Interviewer: How does an antibody grip a site where exposed hydrophobic side chains mingle with charged groups and loop backbone available for hydrogen bonding? The target is the PRD domain of GlcT from Staphylococcus aureus.

Target sequence: IADDNVLQVIIDSLNFISNTAMNVDSKQLVVSLTDHIIFAYKRLKQNQVISNPFVMETMQLYSDAYHIAKQVIDQLNAALDVHFPEDEIGFIALHIASNTEDLSM

Starting antibody Fv: VH: QVQLVQSGAEVKKPGASVKVSCKASGYINIYNIINWVRQAPRQGLEWMGMIIGLFPLSRYAQKFKDRVTMTRDTSTSTVYMELSSLRSEDTAVYYCARSDPGIVGMAFDYWGQGTLVTVSS VL: DIVMTQTPLSLSVTPGQPASISCRSSESLLDSNGNNYLYWYLHKPGQPPQLLIYLASNRFSGVPDRFSGSGSGTDFTLKISRVEAEDVGVYYCMQFKGNTYTFGGGTKVEIK

Modelled complex:
């Protein structure tokens, strides 16, 4: 399920997006996002529930991170032939925002 | 694995405000949501609102939206619930509780010990 | 807001006998993926509430198998196959449809 091929696809997609869409070279962000997406992939394969009550607020407050998260999800859906739910876009956006935004308020 | 520790009991007068803290320890991820639930004497459980512990994203129950504010201090992994314009019917035990979006379907799996707030003249 | 109605208000049960608690929602709690956003908690005196059942029918880790949840849509049931002394307390259902939470009014279970 999280075999070497799936893992490599995830890493390649995140590196491409990081270098082209975010214009940021952050190894820490790629590692942390990869870990999250592996768990998200396992949830999807096991048909486990995921709920994100703040998708709309995330899109409004962290719109740049949300756009990048959507690009990541769209690329992963195509490469892995899966359909990650929209709730995951919100969580990936929060993950990106935690590494690119000032969270002190 | 996760612990939620709340601040101590409070006695307040009508019209005052109270601010209760909830400090999380153990495994904490950036998506964990802290909920506030209260129980007045001889009454049921009542959800007041929620906040993601590391982000300024919150949602309040309609009943409390004009009087409740939830904030966080990310450096100490602490969430605060402030209830203003206190009335005697706000006398209750206040609980914080965690929900994790990907675990148990947003159920409250970890609870704080509760904080008694007494509002009396 | 989704209104949650529990019946009965209280139960007095002989030890070892079954108990059944009903919860009805004003709106369907079923999502398009077949999940029912309905949860059961037990609140014992002097303790915080504890999770028993999530998503209508799943027992939380450590919950004895004498507890079971069933139902779908608007009608849900919690069953205790054989009530024990440690099961005394107030049982609450809760919903999470529409990104807010609502509790039922509670059902007190006591041993007679």
């Amino acid at each position: 399920i999280a075999d070497d091929n799936v893992l490599q696809v995830i890493i390649d997609s995140l590196n491409f997006i990081s270098n082209t869409a975010m214009n940021v070279d952050s190894k820490q962000l790629v590692v942390s996002l990869t870990d999250h997406i592996i768990f998200a992939y396992k949830r999807l394969k096991q048909n486990q529930v995921i709920s994100n009550p703040f998708v709309m607020e995330t899109m409004q407050l962290y719109s740049d991170a949300y756009h990048i998260a959507k690009q990541v999800i769209d690329q992963l859906n195509a490469a892995l032939d899966v359909h990650f739910p929209e709730d995951e876009i919100g969580f990936i956006a929060l993950h990106i925002a935690s590494n690119t935004e000032d969270l002190s308020m | 694995q996760v612990q939620l520790v709340q601040s101590g009991a409070e006695v307040k007068k009508p019209g005052a405000s109270v601010k209760v803290s909830c400090k999380a320890s153990g495994y904490i991820n950036i998506y964990n949501i802290i909920n506030w639930v209260r129980q007045a004497p001889r009454q049921g459980l009542e959800w007041m609102g929620m906040i993601i512990g590391l982000f300024p994203l919150s949602r309040y129950a309609q009943k409390f939206k004009d009087r409740v504010t939830m904030t966080r201090d990310t450096s100490t992994s602490t969430v605060y619930m402030e209830l203003s314009s206190l009335r005697s019917e706000d006398t209750a035990v206040y609980y914080c509780a965690r929900s994790d979006p990907g675990i148990v379907g947003m159920a409250f799996d970890y609870w704080g010990q509760g904080t008694l707030v007494t509002v009396s003249s | 807001d989704i209104v949650m109605t529990q019946t009965p208000l209280s139960l007095s049960v002989t030890p070892g006998q079954p108990a059944s608690i009903s919860c009805r929602s004003s709106e369907s709690l079923l999502d398009s993926n077949g999940n029912n956003y309905l949860y059961w908690y037990l609140h014992k005196p002097g303790q915080p509430p504890q999770l028993l059942i999530y998503l209508a029918s799943n027992r939380f880790s450590g919950v004895p198998d004498r507890f079971s949840g069933s139902g779908s849509g608007t009608d849900f049931t919690l069953k205790i196959s054989r009530v024990e002394a440690e099961d005394v307390g107030v049982y609450y259902c809760m919903q999470f449809k529409g990104n807010t939470y609502t509790f039922g009014g509670g059902t007190k279970v006591e041993i007679k």

Designer: Every structure and binding effect here is computed, and none is measured. Numbering is sequential along each chain. H: and L: mark the binder's heavy and light chains, and unprefixed residues belong to the target.

Interviewer: In CDR-H3, H:Pro101 rests on Phe91 and shares a backbone hydrogen bond with Ser51. Does H:Pro101Leu improve or worsen binding?

Designer: It worsens predicted binding. Leucine keeps Phe91 but loses the Ser51 bond, and new contacts elsewhere apparently fail to compensate. The starting design remains the incumbent, the best so far, on which each step builds.

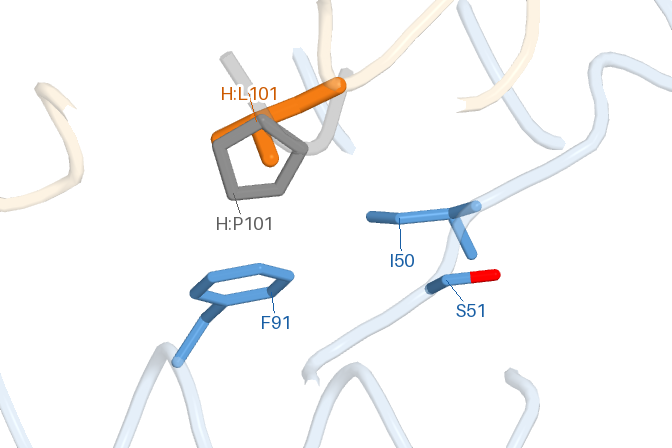
H:Pro101Leu beside Ile50, Ser51 and Phe91, with the old side chain gray, the new one orange and target residues blue. The close-ups each come from a single predicted structure, whose polar contacts are dashed; a bond that most other predictions lack is treated as absent in the text.

Interviewer: In CDR-H2, H:Arg59 forms a salt bridge with Glu57, hydrogen-bonds to the Pro53 backbone and lies against Phe54. If built, would H:Arg59Lys beat the incumbent?

Designer: Probably not; they are predicted to be even. Lysine reproduces those interactions, plausibly because it also carries a positive charge on a long stem.

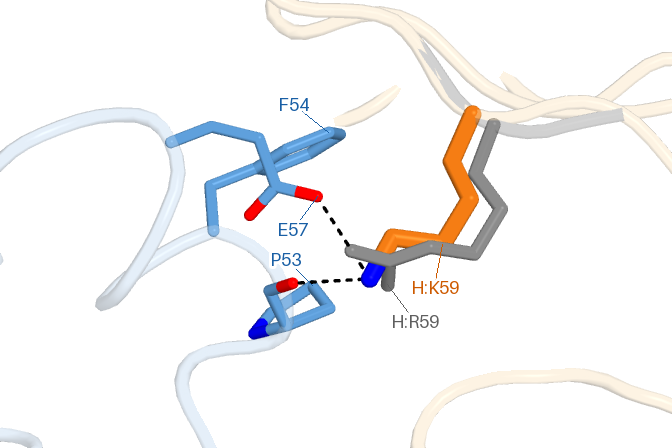
H:Arg59Lys with Pro53, Phe54 and Glu57.

Interviewer: H:Met106 in CDR-H3 touches Ser51 and Pro53. What would you expect from H:Met106Asn?

Designer: Expect roughly unchanged binding. Asparagine trades that packing for a hydrogen bond to the Ser51 backbone, while H:Tyr31 in CDR-H1 loses its bond to His36. Gains and losses seem to cancel.

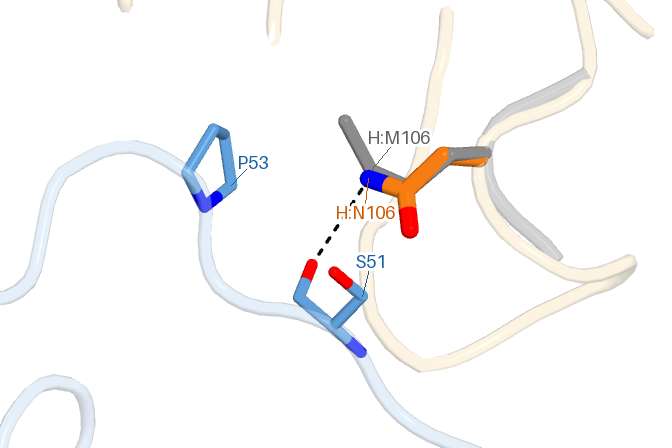
H:Met106Asn with Ser51 and Pro53.

Interviewer: Does H:Pro101Gly, removing the ring that meets Phe91, help or hurt?

Designer: Neither; the prediction looks neutral. Glycine gives up Phe91 but keeps the Ser51 backbone bond, which needs no side chain. H:Ile30 picks up Phe91, perhaps covering the loss.

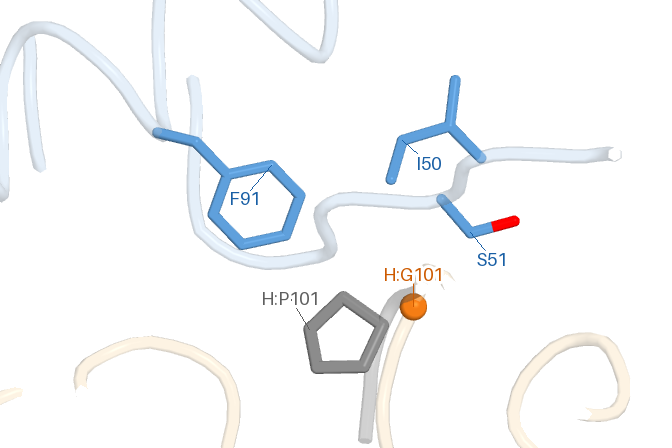
H:Pro101Gly with Ile50, Ser51 and Phe91.

Interviewer: L:Asn99 in CDR-L3 sits against Pro53. Would L:Asn99Ser outdo the incumbent?

Designer: Probably not; it is predicted to fall short. Serine makes no lasting target contact and may be too short to reach. L:Phe96 now meets Pro53, but H:Phe55 loses Tyr62.

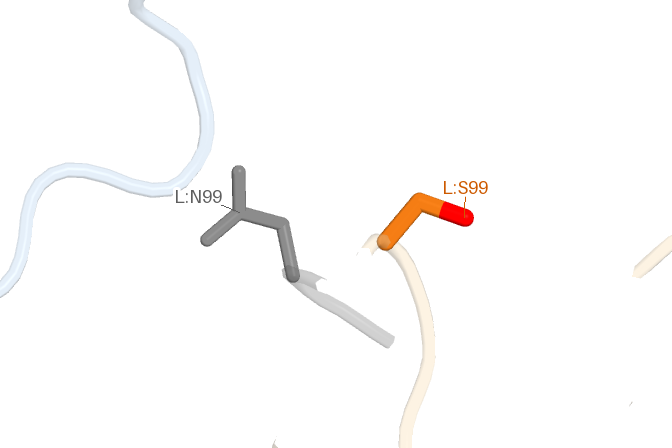
L:Asn99Ser, with the old binder laid onto the new pose and no target residue near enough to draw.

Interviewer: H:Met50 in CDR-H2 covers Pro53 and Phe54. What should H:Met50Asp do?

Designer: Expect weaker binding. Aspartate retains only Phe54, and H:Arg59 loses its salt bridge and its bond to Pro53. A carboxylate is probably costly to strip of water beside these nonpolar rings.

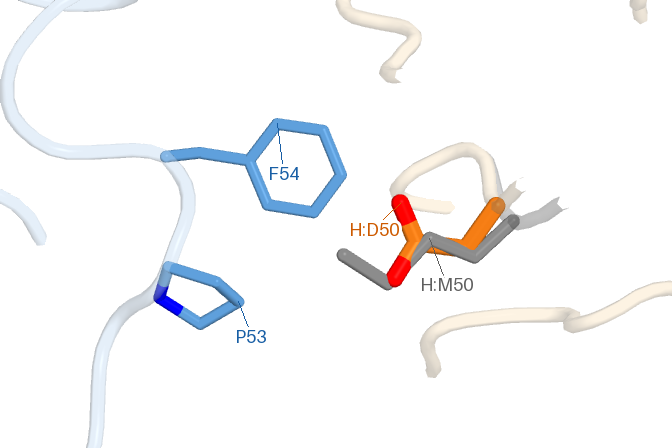
H:Met50Asp with Pro53 and Phe54.

Interviewer: In CDR-H2, H:Ile52 touches Phe54, and H:Phe55 nestles among Tyr62, Leu94 and Leu103. H:Pro101 holds Ser51 and Phe91. Does H:Ile52Tyr/H:Phe55Asn/H:Pro101Leu improve or worsen binding?

Designer: It greatly worsens predicted binding. Tyrosine adds Leu94, asparagine bonds to Ser98 but abandons Tyr62 and Leu103, and leucine drops the Ser51 bond. H:Tyr31 also leaves His36. Losing the aromatic ring at H:55 may be expensive, though this step cannot apportion blame.

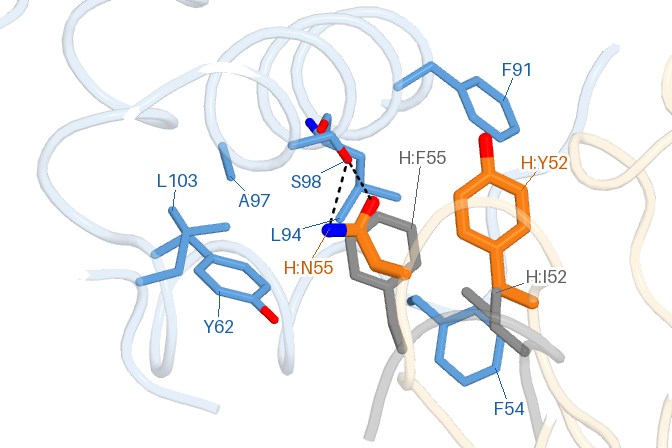
H:Phe55Asn and H:Ile52Tyr with Phe54, Tyr62, Leu94, Ser98 and Leu103.

Interviewer: H:Ile30 in CDR-H1 meets His95, L:Tyr37 in CDR-L1 meets Val49, and L:Phe96 in CDR-L3 grazes Ser51 and Pro53. Would H:Ile30Ser/L:Tyr37Glu/L:Phe96Val beat the incumbent?

Designer: Probably not; it falls far short in the prediction. The pose shifts, serine and valine make no stable contact, and glutamate only brushes Ser51. Removing so much nonpolar surface together probably loosens the fit.

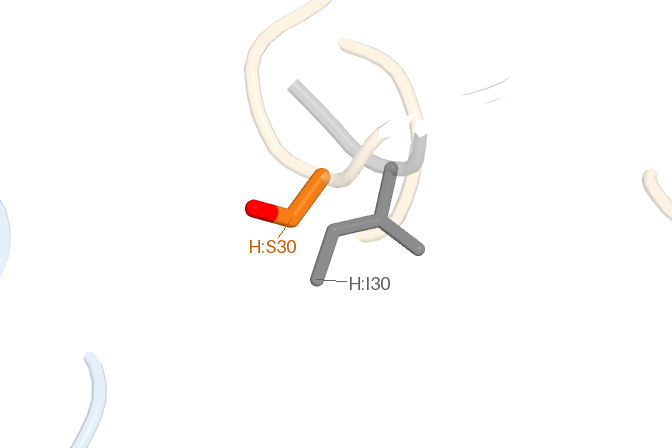
H:Ile30Ser, with the old binder overlaid on the new pose and no target residue within drawing range.

Interviewer: What would you expect if H:Pro101Ile replaced the proline at Ser51 and Phe91?

Designer: Expect slightly weaker binding. Isoleucine loses the Ser51 bond but touches Ile50 as well as Phe91, which may repay part of the cost.

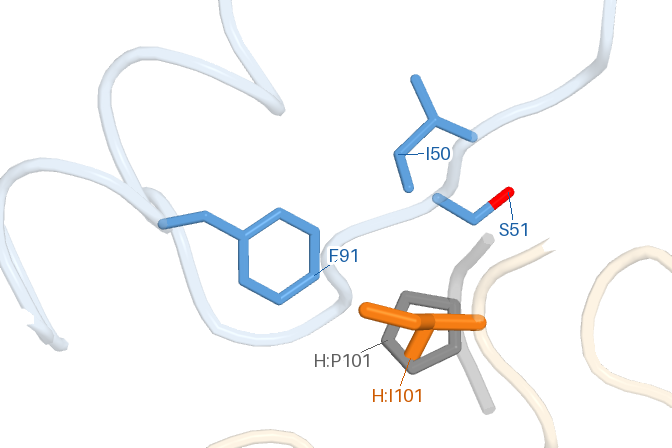
H:Pro101Ile with Ile50, Ser51 and Phe91.

Interviewer: H:Leu57 in CDR-H2 lies against Phe54 and Glu57, H:Val104 in CDR-H3 has no lasting target partner, and L:Tyr37 touches Val49. Does H:Leu57Ile/H:Val104Leu/L:Tyr37Phe help or hurt?

Designer: It hurts predicted binding. Isoleucine adds Leu61, H:Leu104 stays disengaged, and phenylalanine merely skims Val49 and Ser51. H:Tyr31 loses its His36 bond and H:Phe55 loses Leu103, so the cost may be spread across the interface.

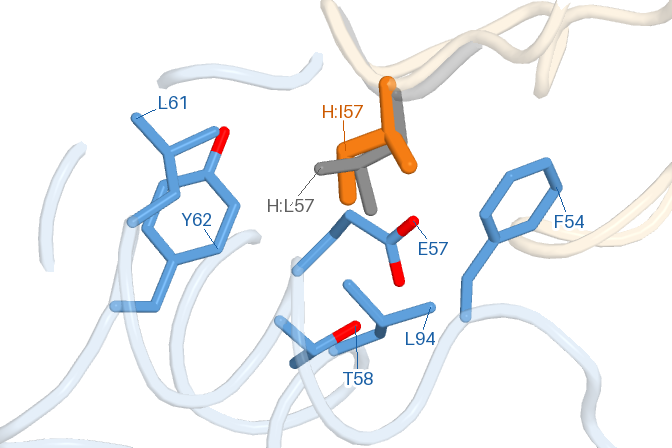
H:Leu57Ile with Phe54, Glu57, Thr58 and Leu61.

Interviewer: Would H:Arg59Met, replacing the arginine that bonds to Glu57 and Pro53, outperform the incumbent?

Designer: Probably not; they are computed to be level. Methionine lies against Pro53 and Phe54 without the polar bonds. Since arginine, lysine and methionine fare alike, a long side chain may matter more here than charge.

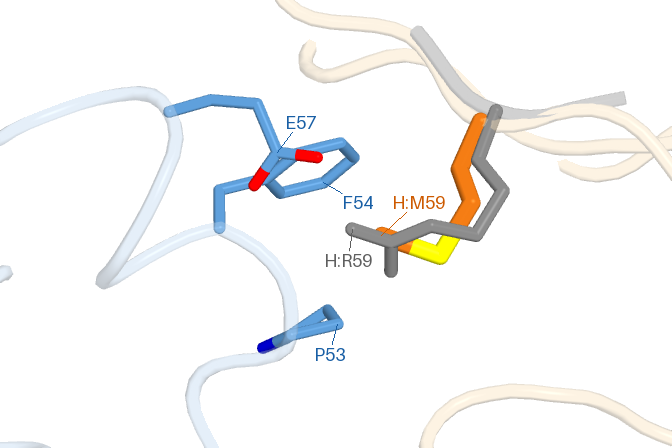
H:Arg59Met with Pro53, Phe54 and Glu57.

Interviewer: What should happen with L:Asn99Trp, where asparagine touches Pro53?

Designer: Expect weaker binding. Tryptophan spreads over Ser51, Asn52 and Pro53, but H:Met106 loses Ser51 and H:Phe55 loses Leu103. With serine also falling short, this position seems to suit an intermediate size.

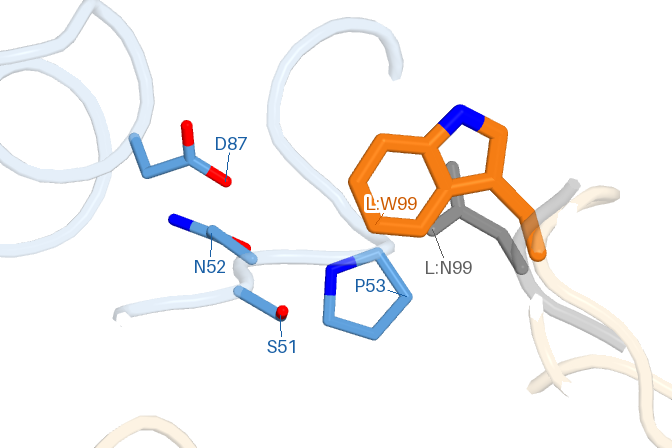
L:Asn99Trp with Ser51, Asn52, Pro53 and Asp87.

Interviewer: Does L:Tyr37Phe alone, at the Val49 contact, improve or worsen binding?

Designer: Neither, according to the prediction. Phenylalanine still leans on Val49, suggesting that the hydroxyl contributes little. The starting design is still the incumbent.

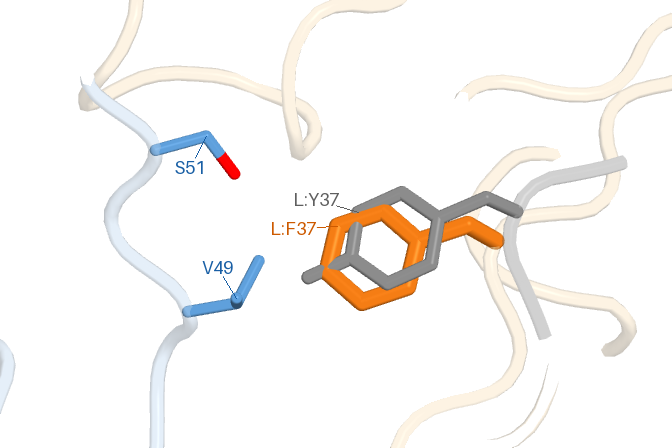
L:Tyr37Phe with Val49 and Ser51.

Interviewer: H:Leu57 meets Phe54 and Glu57, H:Gly105 in CDR-H3 grazes Val49, and L:Asn35 in CDR-L1 rests on that valine. Would H:Leu57Ile/H:Gly105Pro/L:Asn35Tyr beat the incumbent?

Designer: Probably not; its modelled binding is weaker. Isoleucine adds Leu61, proline and tyrosine press on Val49, and tyrosine bonds to the Asn47 backbone. However, H:Phe55 loses Leu103 and H:Met106 loses Ser51. The contacts reveal no clear culprit.

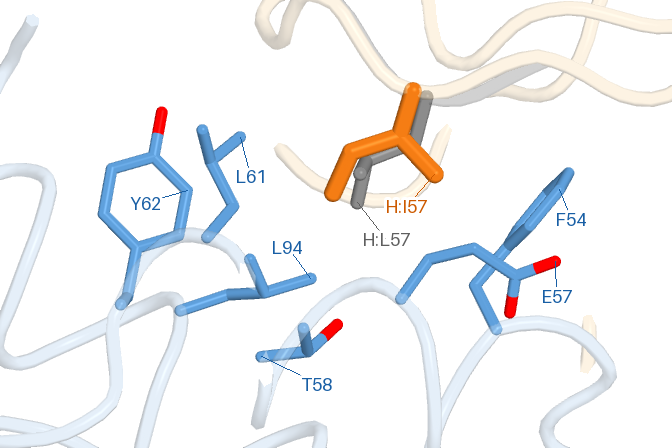
H:Leu57Ile with Phe54, Glu57, Leu61 and Tyr62.

Interviewer: H:Gly102 in CDR-H3 only brushes Arg43, Val49 and Ile50. What would you expect from H:Gly102Leu?

Designer: Expect slightly stronger binding, and this becomes the incumbent. Leucine settles against Arg43 and Phe91, and its backbone hydrogen-bonds to Gln48. It probably fills space that glycine leaves empty.

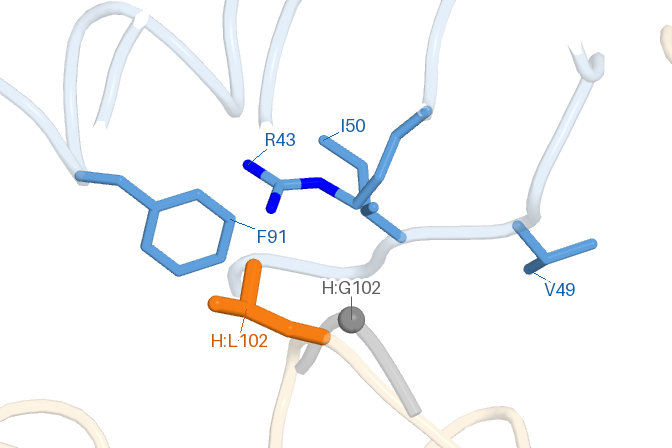
H:Gly102Leu with Arg43, Val49, Ile50 and Phe91.

Interviewer: With H:Leu102 in place, H:Pro101 still engages Ser51 and Phe91. Does H:Pro101Leu help or hurt here?

Designer: It hurts predicted binding again. Leucine reaches Pro53 and Phe91, but the Ser51 bond goes, and H:Ile33 and H:Met50 lose Pro53. It may simply displace its neighbours from that ring.

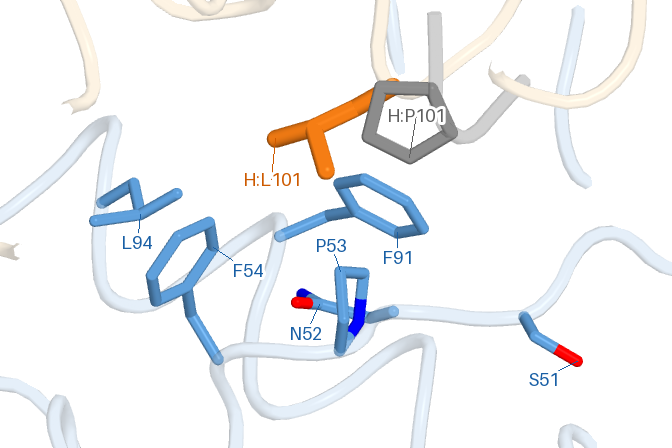
H:Pro101Leu with Ser51, Asn52, Pro53 and Phe91.

Interviewer: In the incumbent, L:Tyr37 only skims Val49, Ile50 and Ser51. Would L:Tyr37Trp do better?

Designer: Most likely, yes; predicted binding improves, and the substitution is carried forward with H:Gly102Leu. Tryptophan lies against Val49 and Ser51, its larger ring apparently closing the gap to the target loop. H:Ile30 also gains Leu94.

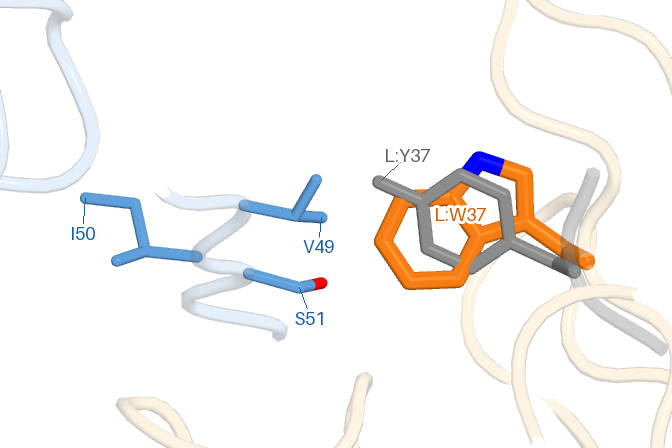
L:Tyr37Trp with Val49, Ile50 and Ser51.

Interviewer: What would you expect from H:Leu57Ile alone, where leucine meets Phe54 and Glu57?

Designer: Expect weaker binding, so leucine stays. Isoleucine adds Leu61, but H:Pro56 loses that same residue, and H:Leu102 loses its Gln48 bond. Branching close to the backbone may disturb how the loop sits.

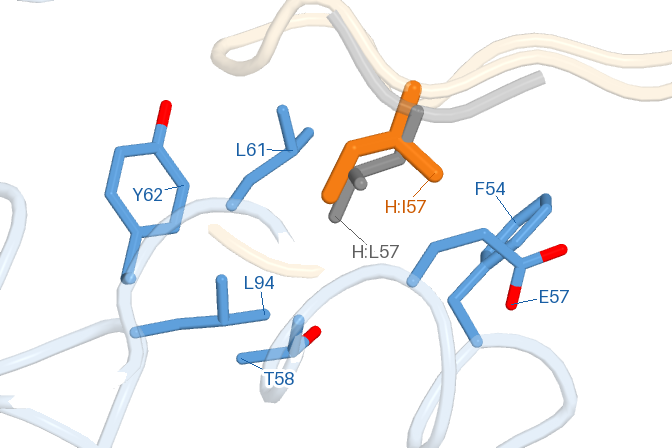
H:Leu57Ile with Phe54, Glu57, Leu61 and Leu94.

Interviewer: H:Ile52 touches Phe54, H:Ser99 in CDR-H3 has no lasting target contact, and H:Pro101 holds Ser51 and Phe91. Does H:Ile52Leu/H:Ser99Thr/H:Pro101Met improve or worsen binding?

Designer: It improves predicted binding, and all three are kept. Leucine spans Phe54 and Leu94, while threonine stays off the target. Methionine gives up the Ser51 bond but stretches along Asn52, Pro53 and Phe91. Its flexible, unbranched chain may repay that loss where leucine and isoleucine do not, but no substitution can be credited separately.

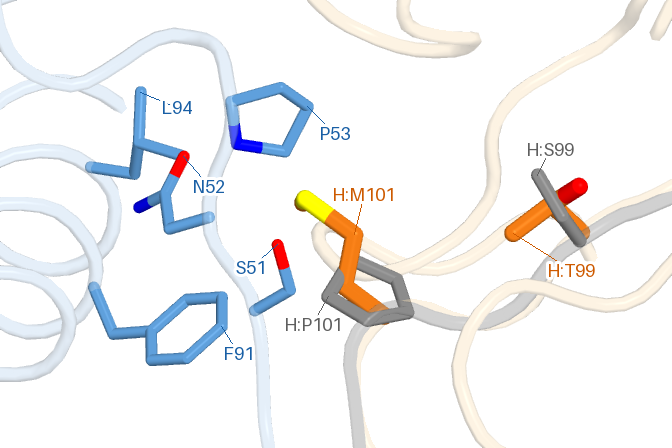
H:Pro101Met and H:Ser99Thr with Ser51, Asn52, Pro53, Phe91 and Leu94.

Interviewer: Which design comes out best overall?

Designer: The one carrying H:Ile52Leu/H:Ser99Thr/H:Pro101Met/H:Gly102Leu/L:Tyr37Trp. It is predicted to bind far better than the start, with a confidently modelled interface.

Its sequence: VH: QVQLVQSGAEVKKPGASVKVSCKASGYINIYNIINWVRQAPRQGLEWMGMILGLFPLSRYAQKFKDRVTMTRDTSTSTVYMELSSLRSEDTAVYYCARTDMLIVGMAFDYWGQGTLVTVSS VL: DIVMTQTPLSLSVTPGQPASISCRSSESLLDSNGNNWLYWYLHKPGQPPQLLIYLASNRFSGVPDRFSGSGSGTDFTLKISRVEAEDVGVYYCMQFKGNTYTFGGGTKVEIK

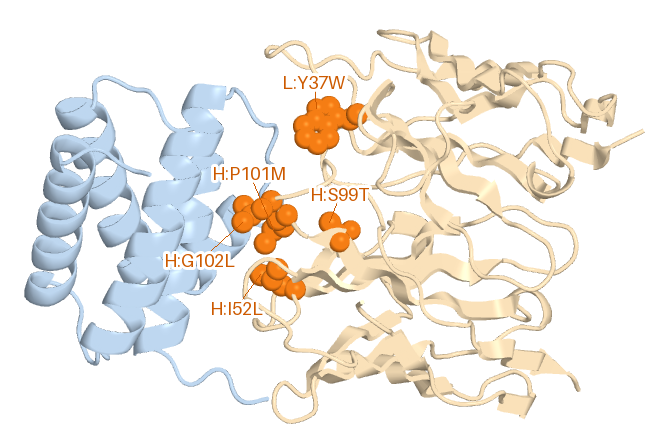
The whole final complex, with the target pale blue, the binder pale orange and side chains that differ from the start as orange spheres.

Interviewer: So what does this target want from a binder?

Designer: The predictions favor well-fitted nonpolar cover. Around Pro53 and Phe54, that comes from H:Ile33, H:Met50, H:Leu52, H:Leu57 and a long side chain at H:59, charged or not. They favor leucine at H:102 against Arg43 and Phe91, and tryptophan at L:37 over Val49 and Ser51. The best design also retains H:Phe55 among Tyr62, Leu94 and Leu103, and H:Tyr31 hydrogen-bonded to His36 and His95, though neither is varied alone. At H:101, proline or glycine preserves the Ser51 backbone bond, while methionine is supported only alongside its companion substitutions.

They disfavor aspartate at H:50, isoleucine at H:57, leucine or isoleucine at H:101, serine or tryptophan at L:99, and stripping several nonpolar contacts together. An added contact seems to help only if it outweighs what the rest of the interface gives up.